# Reading a minibinder's interface with a VapC45 domain

The surface this binder covers is mostly helical. It takes in a stretch with acidic side chains and a proline, a neighbouring helix rich in serine and alanine, and the target's C-terminal end, where leucines, an isoleucine and a tyrosine sit close together. The target is a VapC45 PIN like domain-containing protein from Cyanophyceae, and the binder is an 86-residue minibinder.

Target sequence: MTETEPKQTVFFIDRCLGCVTVASALQKAGITVAIHDDHFPQGARDEEWLPEVGKRGWIVLTKDSRIARRTSERLAVASSNIRMFVLTSQKLSGQDMIEAFRKAFPAMREFAREHPSPFIAKVYQDGKVKEWKTHNDLLTELNQYIGL

Starting binder: DEDETFREMRPLINLTVELSTKEIKERGPEDFTSEQVKEIAKSIYYNLTKEYRVPTTDFFIDMVGEKFAQKFMREYRLKKALGIKN

This is the structural model for those sequences.
Amino acid sequence: MTETEPKQTVFFIDRCLGCVTVASALQKAGITVAIHDDHFPQGARDEEWLPEVGKRGWIVLTKDSRIARRTSERLAVASSNIRMFVLTSQKLSGQDMIEAFRKAFPAMREFAREHPSPFIAKVYQDGKVKEWKTHNDLLTELNQYIGL
Amino acid sequence: DEDETFREMRPLINLTVELSTKEIKERGPEDFTSEQVKEIAKSIYYNLTKEYRVPTTDFFIDMVGEKFAQKFMREYRLKKALGIKN
């Protein structure tokens, strides 16, 4: 009964261990989920799947904190017009990840509604959502790359 | 490292600037609005990404077109105000 949503925001789960288990749990919580391996080959590189995910308007959930450290990853997010939520804790069990995203779901929906793509936001274990790289931050980095 | 994928986009951006500038100059830059300049660059960039199979999005295509149009129109107006030929 609570799963009836005429228009669905789709949350895409990147390749993390236990994606099927996480996806199943989030779906039971009323979250529409897409799993990487259902749509892309397991060897697909970020530059191959990020543009397609961006075209579909899917929101990326990940625990890969390396985006903060790698300019190329941030540029790929920006150029693909991605909205991304990154779980900040590195040592969470699969169940703790599920709970963190479940707690965060209302805040993530609100954040995505209020903030233009692209962006990267952080999700904390308690369900808080905080901006990290805004639309303007990512476009500034992308404009520097374009060099026009 | 995946940085090499972004290196493939840079030559296409450079070609877009070159080909768009050539087309506009051949047709007379004074006849184009900023929006028309943007659409020329978008079309050229899109076609290059298809020819070279470089993944892209409508968002990025629009951004390349807009950035080119802003740059081209600013430089064109400045040169015209100073009496410099294009």

Every structure and binding outcome here is predicted by computation, and none is measured. Each step changes the current lead, meaning the best design so far, and is judged against it.

## Helix 3 and the nonpolar patch

The first step is F60Y. The binder's F60, in helix 3, rests against the target's S79, L142 and I146. Predicted affinity falls, and the starting design stays the current lead. The variant cannot be placed reliably on the target, so there are no new contacts to read. Tyrosine adds only a hydroxyl, which may be costly to bury beside leucine and isoleucine.

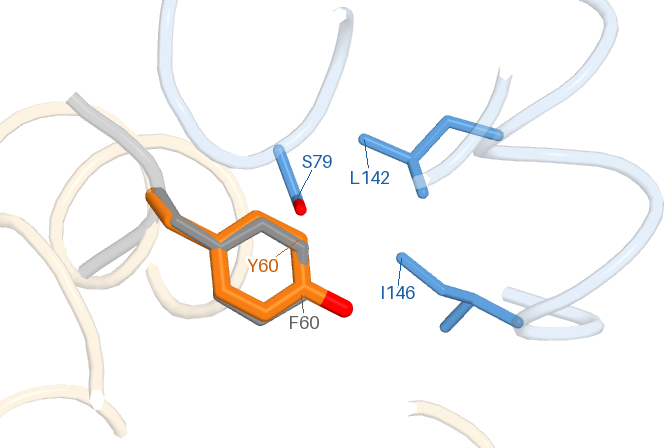
F60Y beside target residues S79, L142 and I146, with the old side chain in gray, the new one in orange and the target's residues in blue. Here and below, any dashes link polar atoms that lie close in one sampled model; some don't hold up in repeat predictions, and the text doesn't count them.

## Helix 1 and the binder's N-terminus

Step 2 pairs E2L with F6L in helix 1. The binder's E2 only grazes the target's E47 and E73, while F6 lies against L75, A76, S79 and Y145. The modelled interface improves greatly, and both changes carry forward.

L2 now contacts the target's D46, E47, E73 and A76. L6 touches S72 and L75 and keeps this position's backbone hydrogen bond to Y145. A plausible reason is that leucine at position 2 removes a negative charge from an acidic neighbourhood and adds nonpolar contact, though this step alone cannot divide the credit.

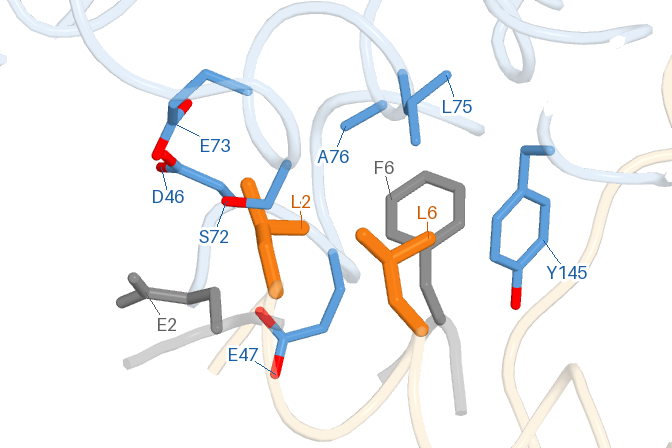
E2L and F6L with target residues D46, E47, S72, E73, L75, A76 and Y145.

Next come D3G and R10A. The binder's D3 forms a salt bridge with the target's R70 and a hydrogen bond to S72, while R10 hydrogen-bonds to the backbone of Y145 and I146. The pair is predicted to weaken binding and is dropped. G3 hardly reaches S72, and A10 has no lasting contact with the target. Losing either set of polar bonds could be responsible, and glycine may also loosen the helix.

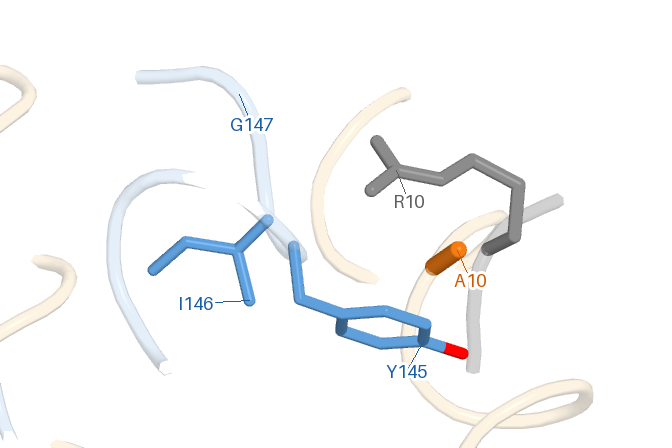
R10A with target residues Y145, I146 and G147.

Step 4, D1F, changes the binder's first residue, whose backbone hydrogen-bonds to the target's E47. This variant is predicted to bind more weakly. F1 leans on the target's R45 and D46, but the hydrogen bond is gone, as is the salt bridge from the binder's D3 to R70. An aromatic ring among charged side chains seems a poor exchange for those polar contacts.

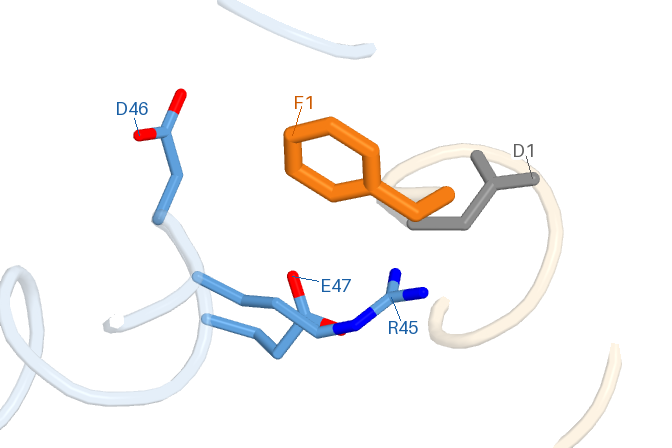
D1F with target residues R45, D46 and E47.

Step 5 combines D1R with M9Y. The binder's D1 has its backbone bond to the target's E47, and M9 just brushes Y145. Predicted affinity falls sharply, so neither change is kept. Y9 makes fuller contact with Y145, but R1 only skims the target's R45 and E47, and the binder's D3 again loses its salt bridge. Arginine may be unwelcome so near R45, although the bulkier Y9 could share the blame.

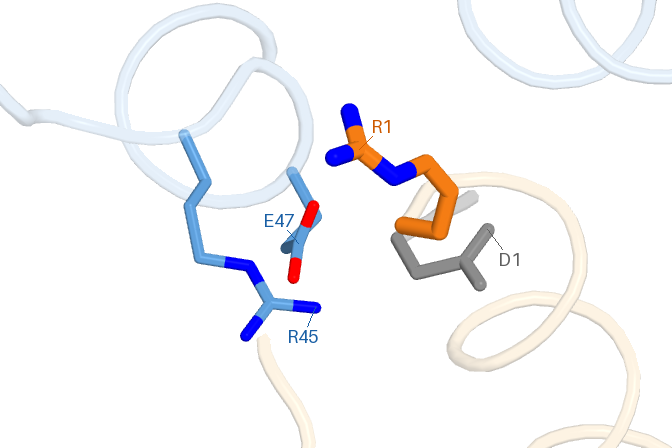
D1R with target residues R45 and E47.

D1P puts proline in place of the same aspartate, with its backbone link to the target's E47. The modelled interface deteriorates, and D1 stays. P1 makes only glancing contact with the target's R45 and E47, and the salt bridge to R70 disappears. Proline's constrained backbone probably fits the local polar contacts less well.

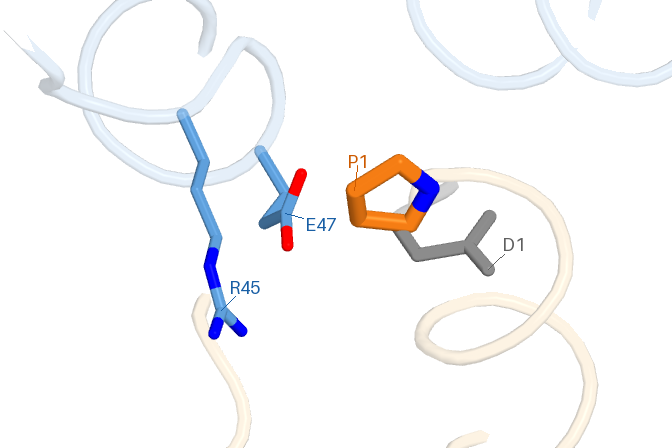
D1P with target residues R45 and E47.

Step 7, L6F, restores the starting residue where the binder's L6 touches the target's S72 and L75. Predicted affinity rises, making this the current lead. F6 keeps those contacts and adds side-chain contact with A76 and Y145, and the binder's F60 now reaches Y145 too. The larger ring appears to span the space between two target helices better.

This design differs from the start only by E2L. The predicted gain in step 2 therefore belongs to L2, and came despite F6L.

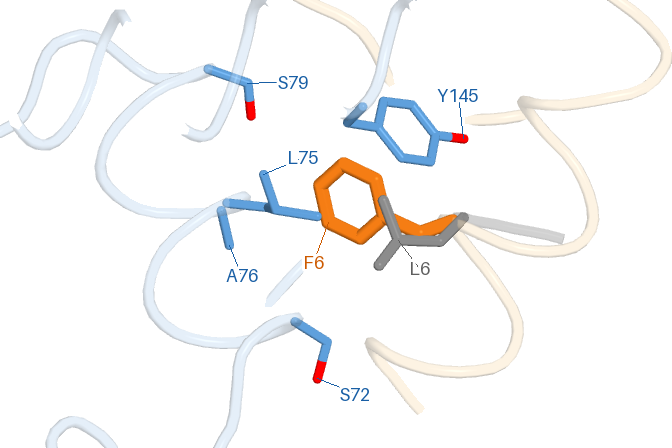
L6F with target residues S72, L75, A76, S79 and Y145.

## Helix 3 and the loop before it

Step 8 is M63L, at a helix 3 methionine that lies against the target's L139 and L142. The change is predicted to diminish binding substantially and is set aside. L63 touches only L142, and the binder shifts on the target. Its L2 loses contact with S72, its D3 loses the salt bridge, and its R10 loses a backbone hydrogen bond to Y145. In this setting, the branched leucine may seat differently from flexible methionine and disturb helix 1.

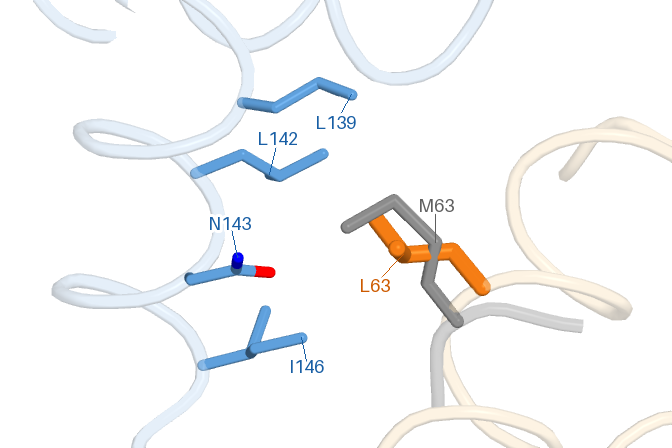
M63L with target residues L139, L142, N143 and I146.

T57S changes the loop before helix 3, where the binder's T57 touches the target's P51 and S80 and hydrogen-bonds to the backbone of S79. The variant is predicted to bind more tightly and becomes the current lead. S57 keeps the hydrogen bond and the P51 contact but gives up S80. The contacts do not explain the gain, though losing a methyl group might let the hydroxyl settle more comfortably.

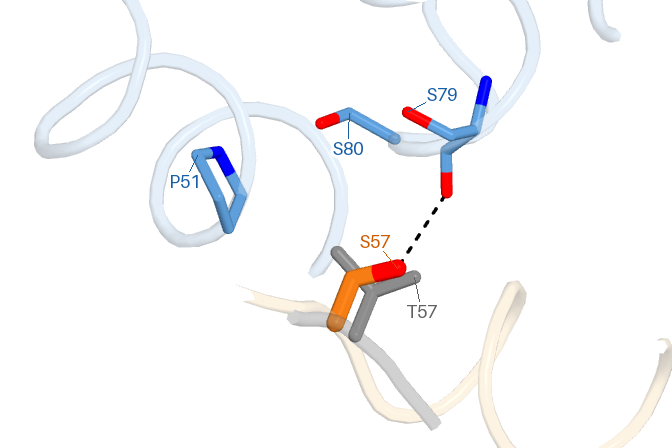
T57S with target residues P51, S79 and S80.

## Around the target's acidic patch

Step 10 applies L2E and F6L. The binder's L2 sits against the target's D46, E47, S72, E73 and A76, and F6 against S72, L75, A76 and Y145. The modelled interface deteriorates badly, and both changes are discarded.

E2 loses the leucine's contacts and brings its negative charge close to the target's E73, while L6 no longer reaches A76. The binder's D1 and D3 also lose their bonds to E47 and R70. Charge repulsion and a smaller side chain at position 6 probably both contribute, in line with steps 2 and 7.

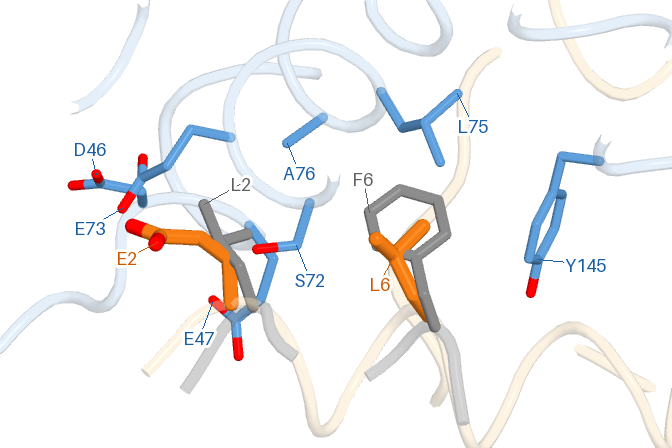
L2E and F6L with target residues D46, E47, S72, E73, L75, A76 and Y145.

D1L returns to the binder's first residue and its backbone bond to the target's E47. Predicted affinity falls, leaving the current lead in place. L1 keeps that hydrogen bond, so its loss cannot explain every result at this position. All the replacements tried do remove a negative charge, which may be useful near the target's R45 and R70.

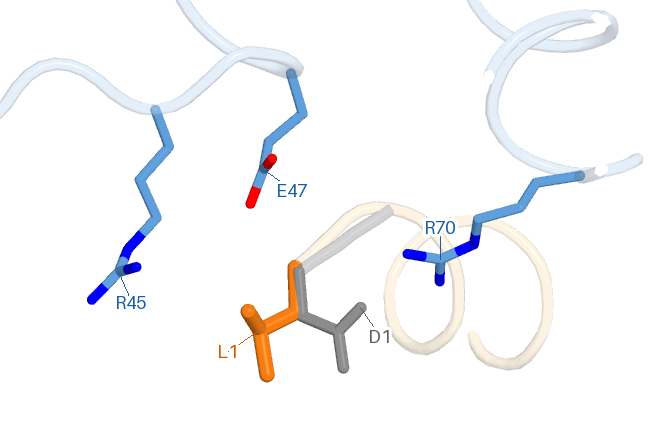
D1L with target residues R45, E47 and R70.

## The target's C-terminal end and its surroundings

In step 12, K71M replaces a helix 3 lysine that lies alongside the target's last residue, L148. Predicted affinity is essentially unchanged, and K71 stays. M71 touches the same leucine, which suggests that the contact relies on the nonpolar length of the side chain more than on its charge.

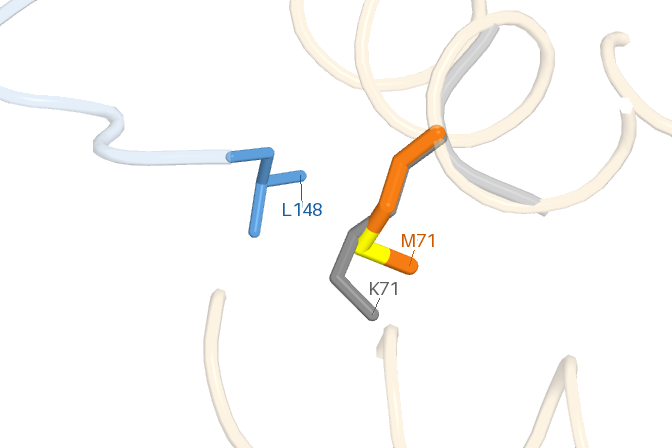
K71M with target residue L148.

Step 13 combines Y45L with M63L. The binder's Y45, in helix 2, makes no consistent contact with the target, while M63 touches L139 and L142. Together the changes are predicted to strengthen binding, and both enter the current lead.

L45 also stays off the target. L63 now contacts L142 and I146, and the binder's V64 picks up I146 as K67 lets go of it. Since M63L alone was strongly unfavourable in step 8, its effect appears to depend on its surroundings. Y45L may adjust how the binder's helices fit together, but T57S has also arrived since then, so the cause is not isolated.

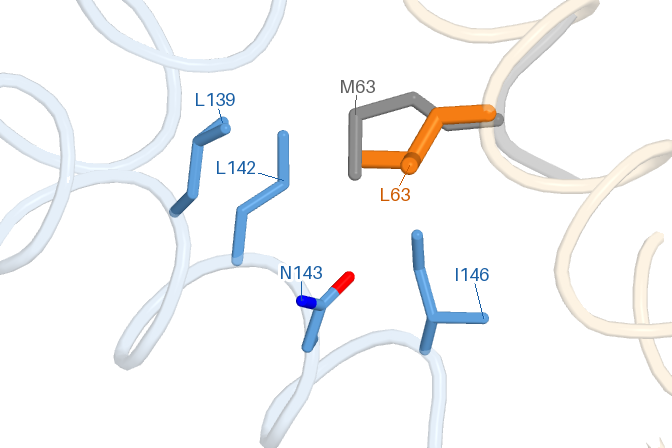
M63L with target residues L139, L142, N143 and I146.

R10Y and S57N come together in step 14. Both old side chains hydrogen-bond to the target's backbone, R10 at Y145 and I146, and S57 at S79. The variant is predicted to bind far more weakly and is not kept. Y10 rests against Y145 and still bonds to it through its own backbone, but arginine's side-chain bonds are gone. N57 bonds to the backbone of P51 instead of S79, and touches P51 and S80. Either loss could matter, and the new contacts apparently do not compensate.

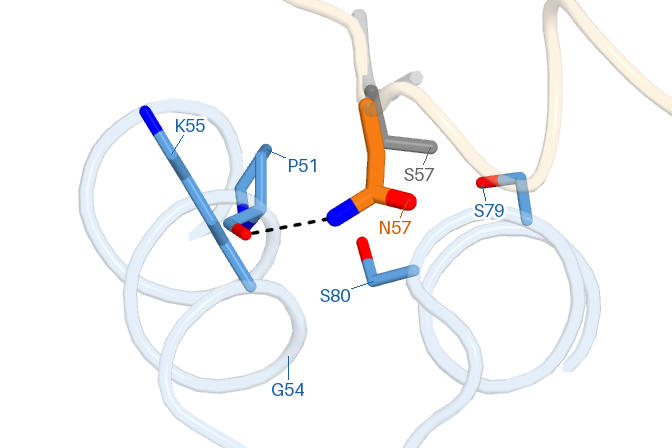
S57N with target residues P51, G54, K55, S79 and S80.

Step 15, F59Y, adds a hydroxyl to a helix 3 ring that touches the target's N81 and L139. Predicted binding holds about level, so F59 remains. Y59 keeps N81 and trades L139 for S79. This site seems to have more room for a polar group than the binder's neighbouring position 60.

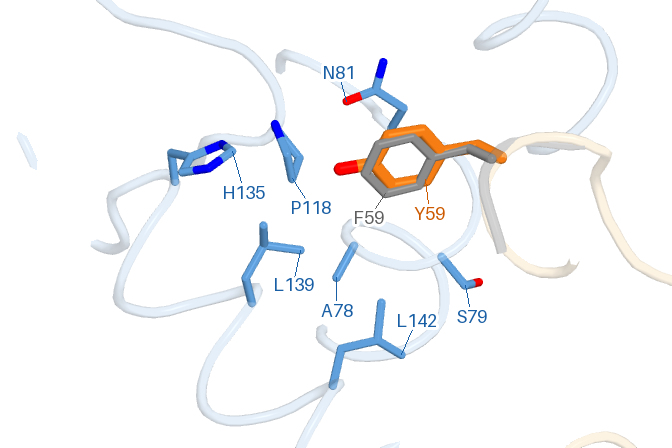
F59Y with target residues including A78, S79, N81, L139 and L142.

Step 16 joins I13R in helix 1 with K67Q in helix 3. The binder's I13 contacts the target's Y145, and K67 lies along N143 and L148. The pair is predicted to diminish binding greatly and is rejected. No dependable placement on the target emerges, so contacts cannot explain the result. A charged arginine may be hard to accommodate beside these largely nonpolar residues, but K67Q could contribute as well.

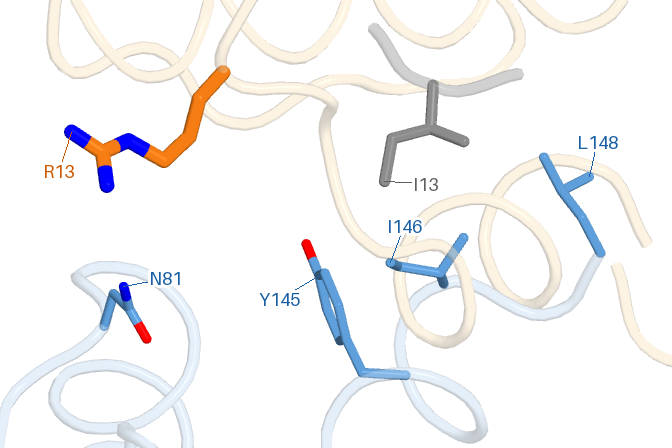
I13R, with the variant laid onto the earlier design's pose, beside target residues N81, Y145, I146 and L148.

## The interface as a whole

The best design overall is the one from step 13, which differs from the start by E2L, Y45L, T57S and M63L. It is predicted to bind far more tightly than the starting binder, and its interface is modelled with confidence.

Final binder: DLDETFREMRPLINLTVELSTKEIKERGPEDFTSEQVKEIAKSILYNLTKEYRVPTSDFFIDLVGEKFAQKFMREYRLKKALGIKN

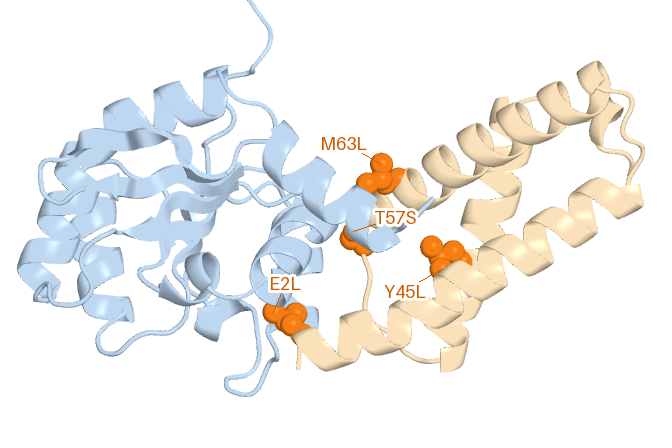
The whole final complex, with the target in pale blue, the binder in pale orange and the side chains that differ from the start as orange spheres.

The predictions favor a nonpolar centre. On helix 1, that means leucine at binder position 2, reaching the target's A76 beside the acidic patch, and phenylalanine at position 6, against L75, A76 and Y145. On helix 3, the binder's F60 covers L142, Y145 and I146, supported by L63 and V64. Leucine at position 63 is favored only in the design that also carries L45 and S57.

Around that centre, the predictions favor specific polar residues on the binder: aspartate at position 1, and a small serine at 57 bonded to the backbone of the target's S79. The binder's D3, R10, I13 and K67 also look worth keeping, though each was changed only as part of a pair. There is more freedom at position 59, which accepts phenylalanine or tyrosine, and at 71, which accepts lysine or methionine. The choices to avoid, by these predictions, are a negative charge at position 2, a hydroxyl on the ring at 60, and changes that give up hydrogen bonds to the target's backbone at S79, Y145 and I146.